# Side-chain swaps in a nanobody against Imm1

The target was immunity protein Imm1 of a predicted polymorphic toxin system from Actinokineospora.

Target sequence: MIDSILRGAFLHVDDLPHGVDLVSELRALNDPATPCLWVLSARSHDPHSPDRVRLKIGTHGDTGALMWIGNNQRLVPATGTNPDWATYYLAGMHDTHLPPHAEVPIETAYQALAEYLVTRERPTTIRWQPAQEE

Starting nanobody, numbered sequentially along the chain: EVQLVESGGGLVQPGGSLRLSCAASGFTEEILVMGWFRQAPGQEREFVALISIRHGETDYEDSAKGRFTISRDNAKNTVYLQMNSLKPEDTGVYFCAANAYSSRTRKTYIYWGQGTQVTVSS

In silico complex, binder last:
Amino acid sequence: MIDSILRGAFLHVDDLPHGVDLVSELRALNDPATPCLWVLSARSHDPHSPDRVRLKIGTHGDTGALMWIGNNQRLVPATGTNPDWATYYLAGMHDTHLPPHAEVPIETAYQALAEYLVTRERPTTIRWQPAQEE
Amino acid sequence: EVQLVESGGGLVQPGGSLRLSCAASGFTEEILVMGWFRQAPGQEREFVALISIRHGETDYEDSAKGRFTISRDNAKNTVYLQMNSLKPEDTGVYFCAANAYSSRTRKTYIYWGQGTQVTVSS
Repeated sequence: MIDSILRGAFLHVDDLPHGVDLVSELRALNDPATPCLWVLSARSHDPHSPDRVRLKIGTHGDTGALMWIGNNQRLVPATGTNPDWATYYLAGMHDTHLPPHAEVPIETAYQALAEYLVTRERPTTIRWQPAQEE
Repeated sequence: EVQLVESGGGLVQPGGSLRLSCAASGFTEEILVMGWFRQAPGQEREFVALISIRHGETDYEDSAKGRFTISRDNAKNTVYLQMNSLKPEDTGVYFCAANAYSSRTRKTYIYWGQGTQVTVSS
């Protein structure tokens, strides 16, 4: 069922059931009280593979979050707004801290997600910069 | 009855290796992720590693990256933590955890094992 897939937080977008609109599903799950994070990939691969590419997307009411990871890159939006590390919950198991500049307006996060779901490539609806270390 | 049973802890010298196992049984809910947390005396319980049961994707805390590997055997409902290059600061009780989804309640629930002791000392 789609509900259990979404709560698992690690989404292989090519394996979603037919007809699923992931943008709409994340909008429906967006709870202003609970910052949640999803980790998306377009192809299955060994977690230790150098080709592993992931889009992180977070939702927290009117705020969204984006991070691009892969090929030794950790990228955040160039115009991201959080000055300090921001906490998002992954898979109901643990808080994850996203670096400064990961946060954008929620609609910007949804637009980036919509592009990723079509192209499977790093979204171009925003400009990216290297993430702060640590 | 729902159970998570850890095994494989012990005493090891610095630089050594241990392999922890966690066997899940009695779940009627869908297990979404399983993971390992550790707690040193006088410290808060801290995240070590997790693995998605459906997809095998993993996440690690920074000090574990490159030294620890979490893996799964879905046929046995078991996850493993291979710990290499162990350091004294890795000493603690290692707890298995699972987050499972109930379609009946449409909620997730976290379950914990009893823990297994890992001691790294000369």

Every structure and binding outcome here came from a prediction model, and none was measured in an assay.

## Candidate 1: L32Y, R54A, A98L, Y101F

Variant L32Y/R54A/A98L/Y101F behaved in the model as a severely compromised binder, so the starting sequence remained the working design. Binder Leu32 in CDR1 had rested against target Ser4, Arg7 and Gly8, all helical residues, while binder Tyr101 in CDR3 had hydrogen-bonded to target Asp3. Binder Arg54 and Ala98 had made only glancing contacts.

The variant could not be placed reliably. Crowding at position 32 or loss of the Tyr101 hydroxyl may have contributed, but the four swaps could not be separated.

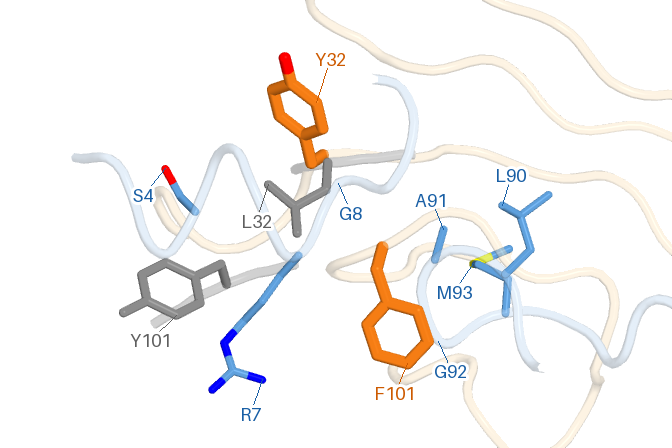
Y101F and L32Y overlaid on the earlier pose near target Ser4, Arg7 and Gly8, with old side chains gray, new ones orange and target residues blue. Here and below, any dashes link polar atoms that lie close in one sampled model; some don't hold up in repeat predictions, and the text doesn't count them.

## Candidate 2: G35Y

In comparison to the working design, the binder carrying G35Y showed a large loss of predicted affinity and was dropped. Binder Gly35 in CDR1 had only grazed target Met93, and with tyrosine there the model found no convincing pose. Glycine has no side chain, so its surroundings probably lacked room for an aromatic ring.

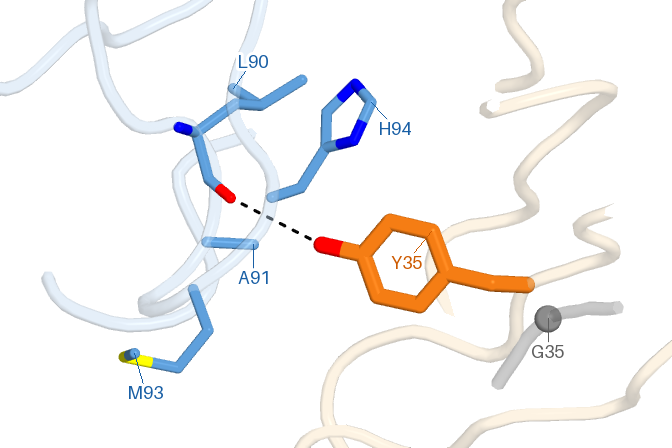
G35Y beside target Leu90, Ala91, Met93 and His94.

## Candidate 3: E57P

E57P yielded a binder predicted to grip the target far less firmly than the working design, which was retained. Binder Glu57 in CDR2 had lain against target strand residues Phe10 and His12, hydrogen-bonding to the latter. No dependable pose emerged for the variant. Proline cannot offer a side-chain hydrogen bond and also restricts the backbone, and either property could have explained the loss.

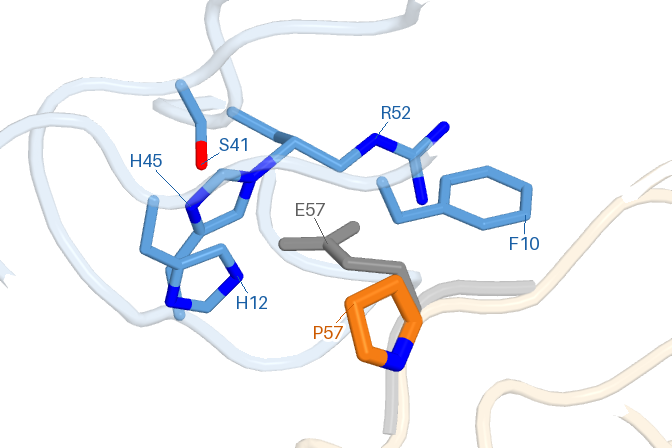
E57P overlaid on the earlier pose near target Phe10, His12 and Arg52.

## Candidate 4: L50D, H55Y, N99D, R106S

When L50D, H55Y, N99D and R106S were introduced, the predicted verdict was severe impairment, and none was kept. Binder Leu50 had contacted target Phe10 and Met93, and binder His55 had met target His12. In CDR3, Asn99 had hydrogen-bonded to the backbone of target Ala91 and touched Met93, while the Arg106 backbone had bonded to target Arg7.

The variant's placement was uncertain. Two new carboxylates near the hydrophobic target Met93 were a plausible cause, since burying a charge is costly.

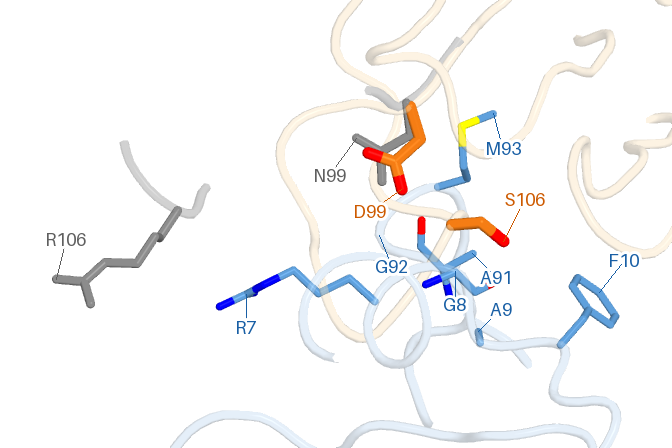
N99D and R106S overlaid on the earlier pose near target Arg7, Ala91 and Met93.

## Candidate 5: A97F, N99F

The binder with A97F and N99F was a much weaker predicted hit than the working design and was set aside. Binder Ala97 had scarcely reached target Met93, whereas Asn99 had supplied the bond to target Ala91. Phenylalanine's side chain cannot make that bond, and two rings may have crowded the base of CDR3, although no trustworthy pose was available to show it.

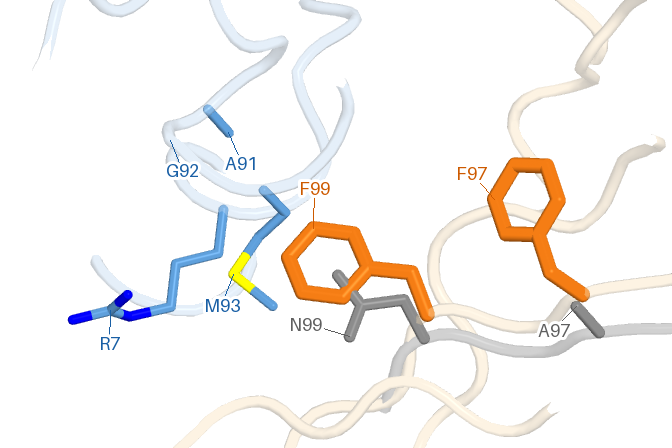
N99F and A97F beside target Ala91, Gly92 and Met93.

## Candidate 6: T108W

The T108W variant's affinity was estimated to be far lower than that of the working design, so threonine stayed. Binder Thr108 in CDR3 had leaned on target Arg7. Tryptophan can stack favorably with arginine, but here the model settled on no clear arrangement, perhaps because the indole was too large for the site.

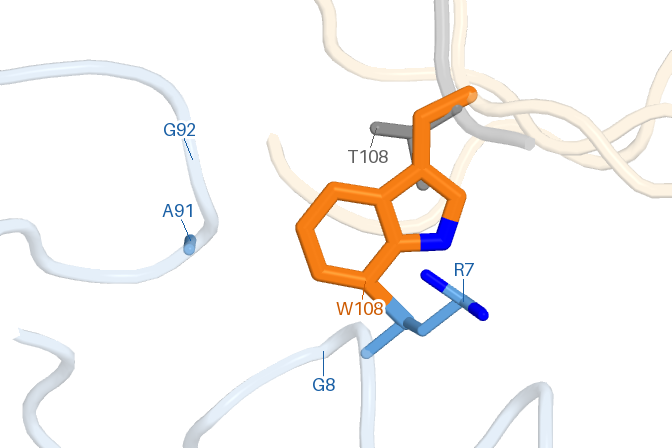
T108W beside target Arg7, Gly8, Ala91 and Gly92.

## Candidate 7: L32T, R106H

Variant L32T/R106H behaved as a much poorer binder in the prediction and was discarded. Both original residues had engaged the target helix around Arg7, Leu32 through packing and Arg106 through its backbone. Smaller, more polar threonine may have covered the helix less well, but without a reliable pose neither swap could be singled out.

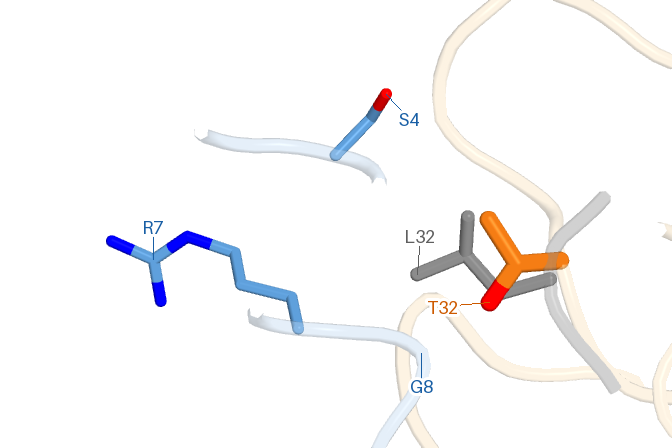
L32T overlaid on the earlier pose near target Ser4, Arg7 and Gly8.

## Candidate 8: H55Q, S103R

Compared with the working design, the binder carrying H55Q and S103R showed a gain in predicted affinity, and it became the new working design. Binder His55 had rested on target His12, whereas Gln55 lay against target Phe10 and hydrogen-bonded to its backbone. Binder Ser103 had lacked a steady contact, and Arg103 merely brushed target Met1.

The backbone bond from binder Arg106 to target Arg7 disappeared. The new bond to the target strand seemed the likelier source of the gain, though neither swap was tested alone.

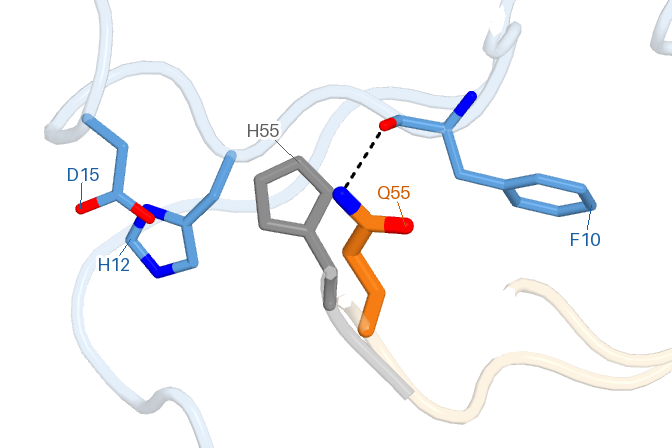
H55Q beside target Phe10, His12 and Asp15.

## Candidate 9: Q55N

Q55N yielded a binder expected to grip the target more firmly than the working design, and it was carried forward. Binder Asn55 kept the bond to the backbone of target Phe10, but its packing moved from that residue to target His12. Elsewhere, binder Leu50 traded target His94 for Met93, binder Arg54 gained target Ile5, and binder Asp59 gained target Phe10. An amide shorter by one methylene may have let CDR2 sit more snugly.

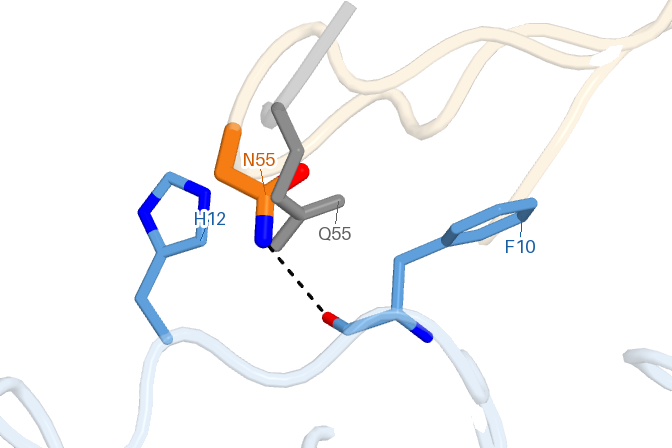
Q55N beside target Phe10 and His12.

## Candidate 10: E30H, R106N

With E30H and R106N introduced, the computed verdict was impairment, and the working design stood. Binder Glu30 had hydrogen-bonded to target Ser4, but His30 found no steady partner. In the working design's model, binder Arg106 had formed a salt bridge with target Asp3 and again a backbone bond to target Arg7, which Asn106 only skimmed.

Binder Thr108 also lost target Arg7, while binder Val33 gained target Gly8. Weaker polar anchoring of the helix probably explained the decline.

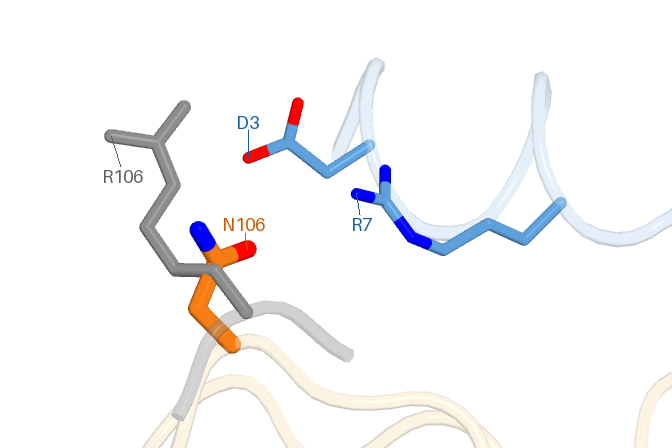
R106N beside target Asp3 and Arg7.

## Candidate 11: E57D

The binder with E57D was a predicted hit comparable to the working design and was not adopted. Binder Asp57 preserved the packing against target Phe10 and His12 and the hydrogen bond to the latter, but lost glutamate's salt bridge with target Arg52. Binder Asp59 picked up target Leu90. The salt bridge thus appeared dispensable or readily offset.

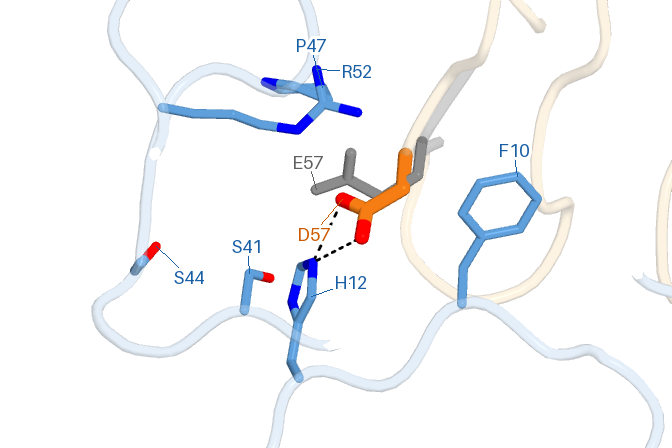
E57D beside target Phe10, His12 and Arg52.

## Candidate 12: R54D, N99F, S102D, T108G

The R54D/N99F/S102D/T108G variant's affinity was estimated to be far below that of the working design, and it was rejected. Binder Asp54 lost arginine's bond to target Ser4 and its contact with target Ile5. Binder Phe99 touched target Arg7 and Met93 but gave up the bond to target Ala91. Binder Gly108 no longer reached target Arg7, and position 102 had no steady contact before or after.

Binder Glu30, Val33 and Asn55 also each lost a contact, suggesting a disturbance spread across the interface.

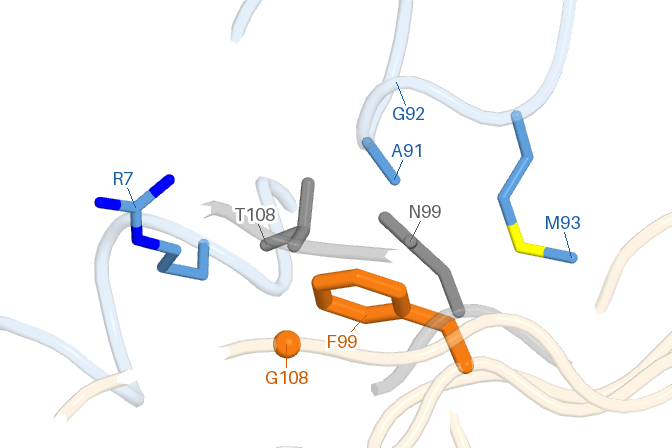
N99F and T108G beside target Arg7, Ala91 and Met93.

## Candidate 13: R54F, E57D, T58S, Y109K

Variant R54F/E57D/T58S/Y109K behaved in the model as an improved binder, and all four swaps entered the working design. Binder Phe54 gave up the hydrogen bond to target Ser4 and lay against both Ser4 and Ile5. Binder Asp57 again held target Phe10 and His12 without the Arg52 salt bridge. Binder position 58 remained marginal, and 109 still had no steady contact.

Elsewhere, binder Arg103 gained a hydrogen bond to target Ser4, and binder Val33 and Asp59 reached target Gly8 and Leu90, respectively. Binder Leu32 lost target Gly8, while target Arg7 lost its bond to the binder's Arg106 backbone and its contact with Thr108. Since E57D alone had been neutral, a nonpolar ring against target Ile5 was an attractive but unproven explanation.

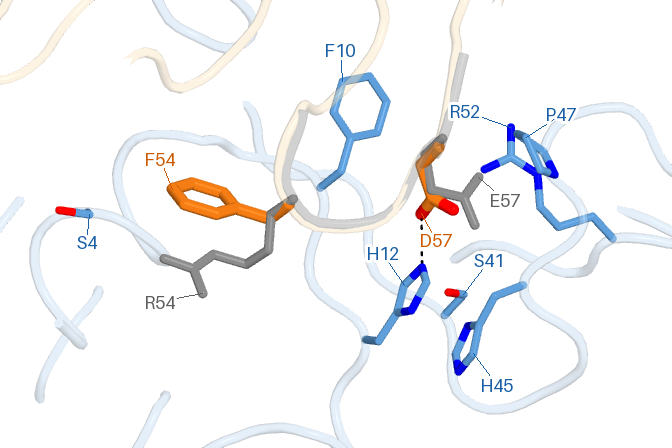
E57D and R54F beside target Ser4, Phe10, His12 and Arg52.

## Candidate 14: L32H, N99V

Against the working design, the binder carrying L32H and N99V showed a large loss of predicted affinity and was not kept. Binder His32 gained a hydrogen bond to the backbone of target Arg7 but no longer covered target Ser4. Binder Val99 retained target Met93 but could not bond to target Ala91.

Binder Tyr101 also stopped packing against target Asp3, and binder Arg103 lost its bond to target Ser4. One new hydrogen bond apparently could not repay these losses.

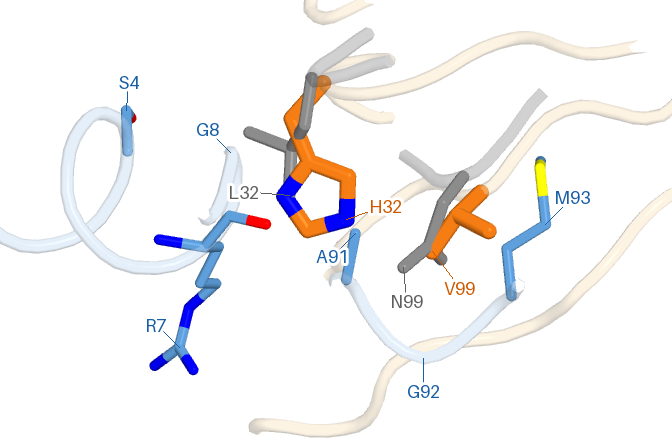
L32H and N99V beside target Ser4, Arg7, Ala91 and Met93.

## Candidate 15: L50I, N99F

L50I with N99F yielded a binder modelled to hold the target much less firmly, leaving the working design unchanged. Binder Ile50 kept target Phe10 and Met93 but lost Leu90. Binder Phe99 spread over target Ala91, Gly92 and Met93, at the cost of the backbone hydrogen bond.

Binder Asp59 exchanged its contact with target Leu90 and bond to His94 for salt bridges with target Arg54 and Lys56, and binder Leu32 regained target Gly8. The new contacts seemed poor substitutes for the old.

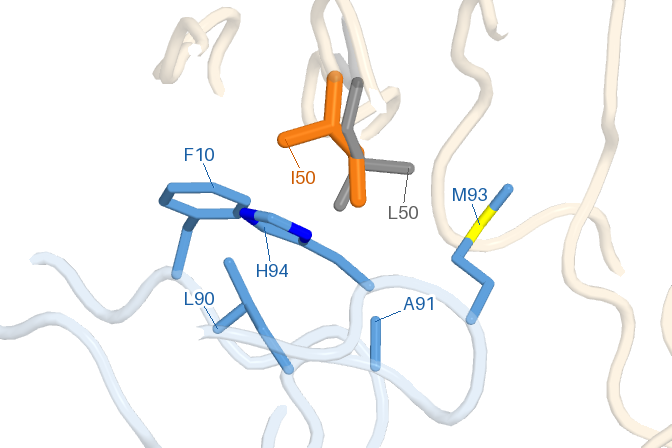
L50I beside target Phe10, Leu90 and Met93.

## Candidate 16: V33N

When V33N was introduced, the predicted verdict was a severe impairment of binding, so valine was retained. Binder Val33 in CDR1 had nestled against target Gly8, Ala91 and Met93, whereas Asn33 made only faint contacts in that area. Binder Thr108 regained target Arg7 without rescuing the variant. This single swap suggested that the site suited a compact hydrophobe, since an amide would have to shed water without gaining hydrogen bonds to the target.

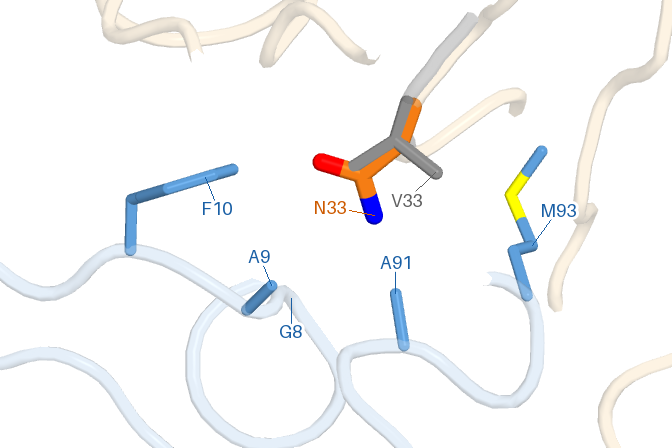
V33N beside target Gly8, Ala91 and Met93.

## Candidate 17: L50F, S58D

The binder with L50F and S58D was a far weaker computed hit than the working design and was abandoned. Binder Phe50 kept target Phe10 and Leu90 but contacted His94 in place of Met93. Binder position 58, previously marginal, bonded through its backbone to target Arg52.

Binder Val33 lost target Gly8, and binder Arg103 lost its bond to target Ser4. The ring may have fitted less well than leucine, although a cost from Asp58 could not be excluded.

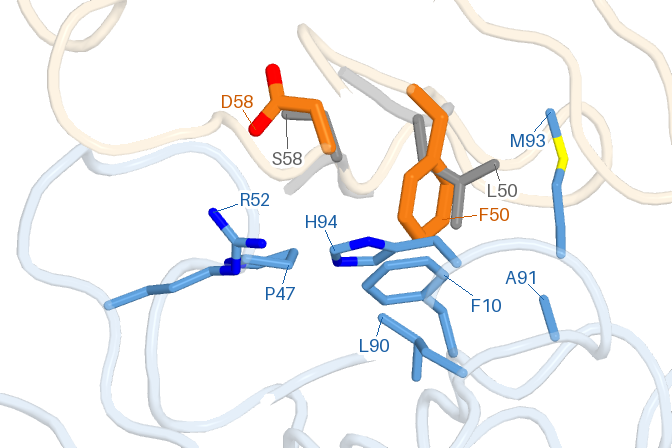
L50F and S58D beside target Phe10, Arg52, Met93 and His94.

## Candidate 18: D57E, S58A

The D57E/S58A variant's affinity was estimated to be close to that of the working design, which stayed in place. Binder Glu57 recovered the salt bridge with target Arg52 and kept its contacts with target Phe10 and His12. Binder Ala58, like serine, hardly met the target. Once more, the salt bridge brought no evident predicted advantage.

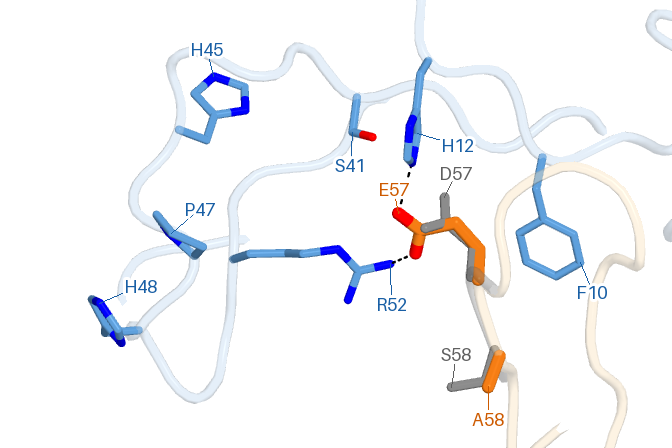
D57E and S58A beside target Phe10, His12 and Arg52.

## The final design: R54F, H55N, E57D, T58S, S103R, Y109K

Candidate 13 was the best overall, combining the changes accepted in candidates 8, 9 and 13. It was predicted to bind far better than the start, with a confidently modelled interface.

Final sequence: EVQLVESGGGLVQPGGSLRLSCAASGFTEEILVMGWFRQAPGQEREFVALISIFNGDSDYEDSAKGRFTISRDNAKNTVYLQMNSLKPEDTGVYFCAANAYSRRTRKTKIYWGQGTQVTVSS

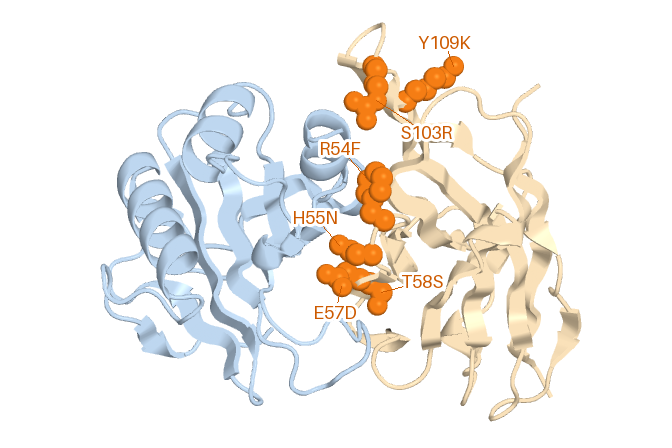
The whole final complex, with the target pale blue, the binder pale orange and side chains differing from the start as orange spheres.

## What the predictions favored against Imm1

Around target Met93, the predictions favored a nonpolar surface built from binder Val33, Phe37, Leu50 and Ile110, with Asn99 bonding to the backbone of target Ala91. The evidence for Val33 was the most direct. Every candidate that replaced binder Leu32, Leu50 or Asn99 fared far worse, but always with other swaps present.

Along target Phe10 and His12, they favored a short amide at binder position 55 and either acidic residue at 57. Binder Ser52 and Asp59 added contacts with target Phe10, while binder Phe47 and Asp59 held target His94.

On the target helix from Asp3 to Gly8, the favored design combined packing by binder Leu32, Phe54 and Tyr101 with polar contacts from Glu30, Tyr101, Arg103 and Arg106.

The predictions argued against a polar amide at binder position 33, large aromatics at 35 or 108, and proline at 57. Less directly, they disfavored charge or a changed shape at 50, and any loss of the amide at 99.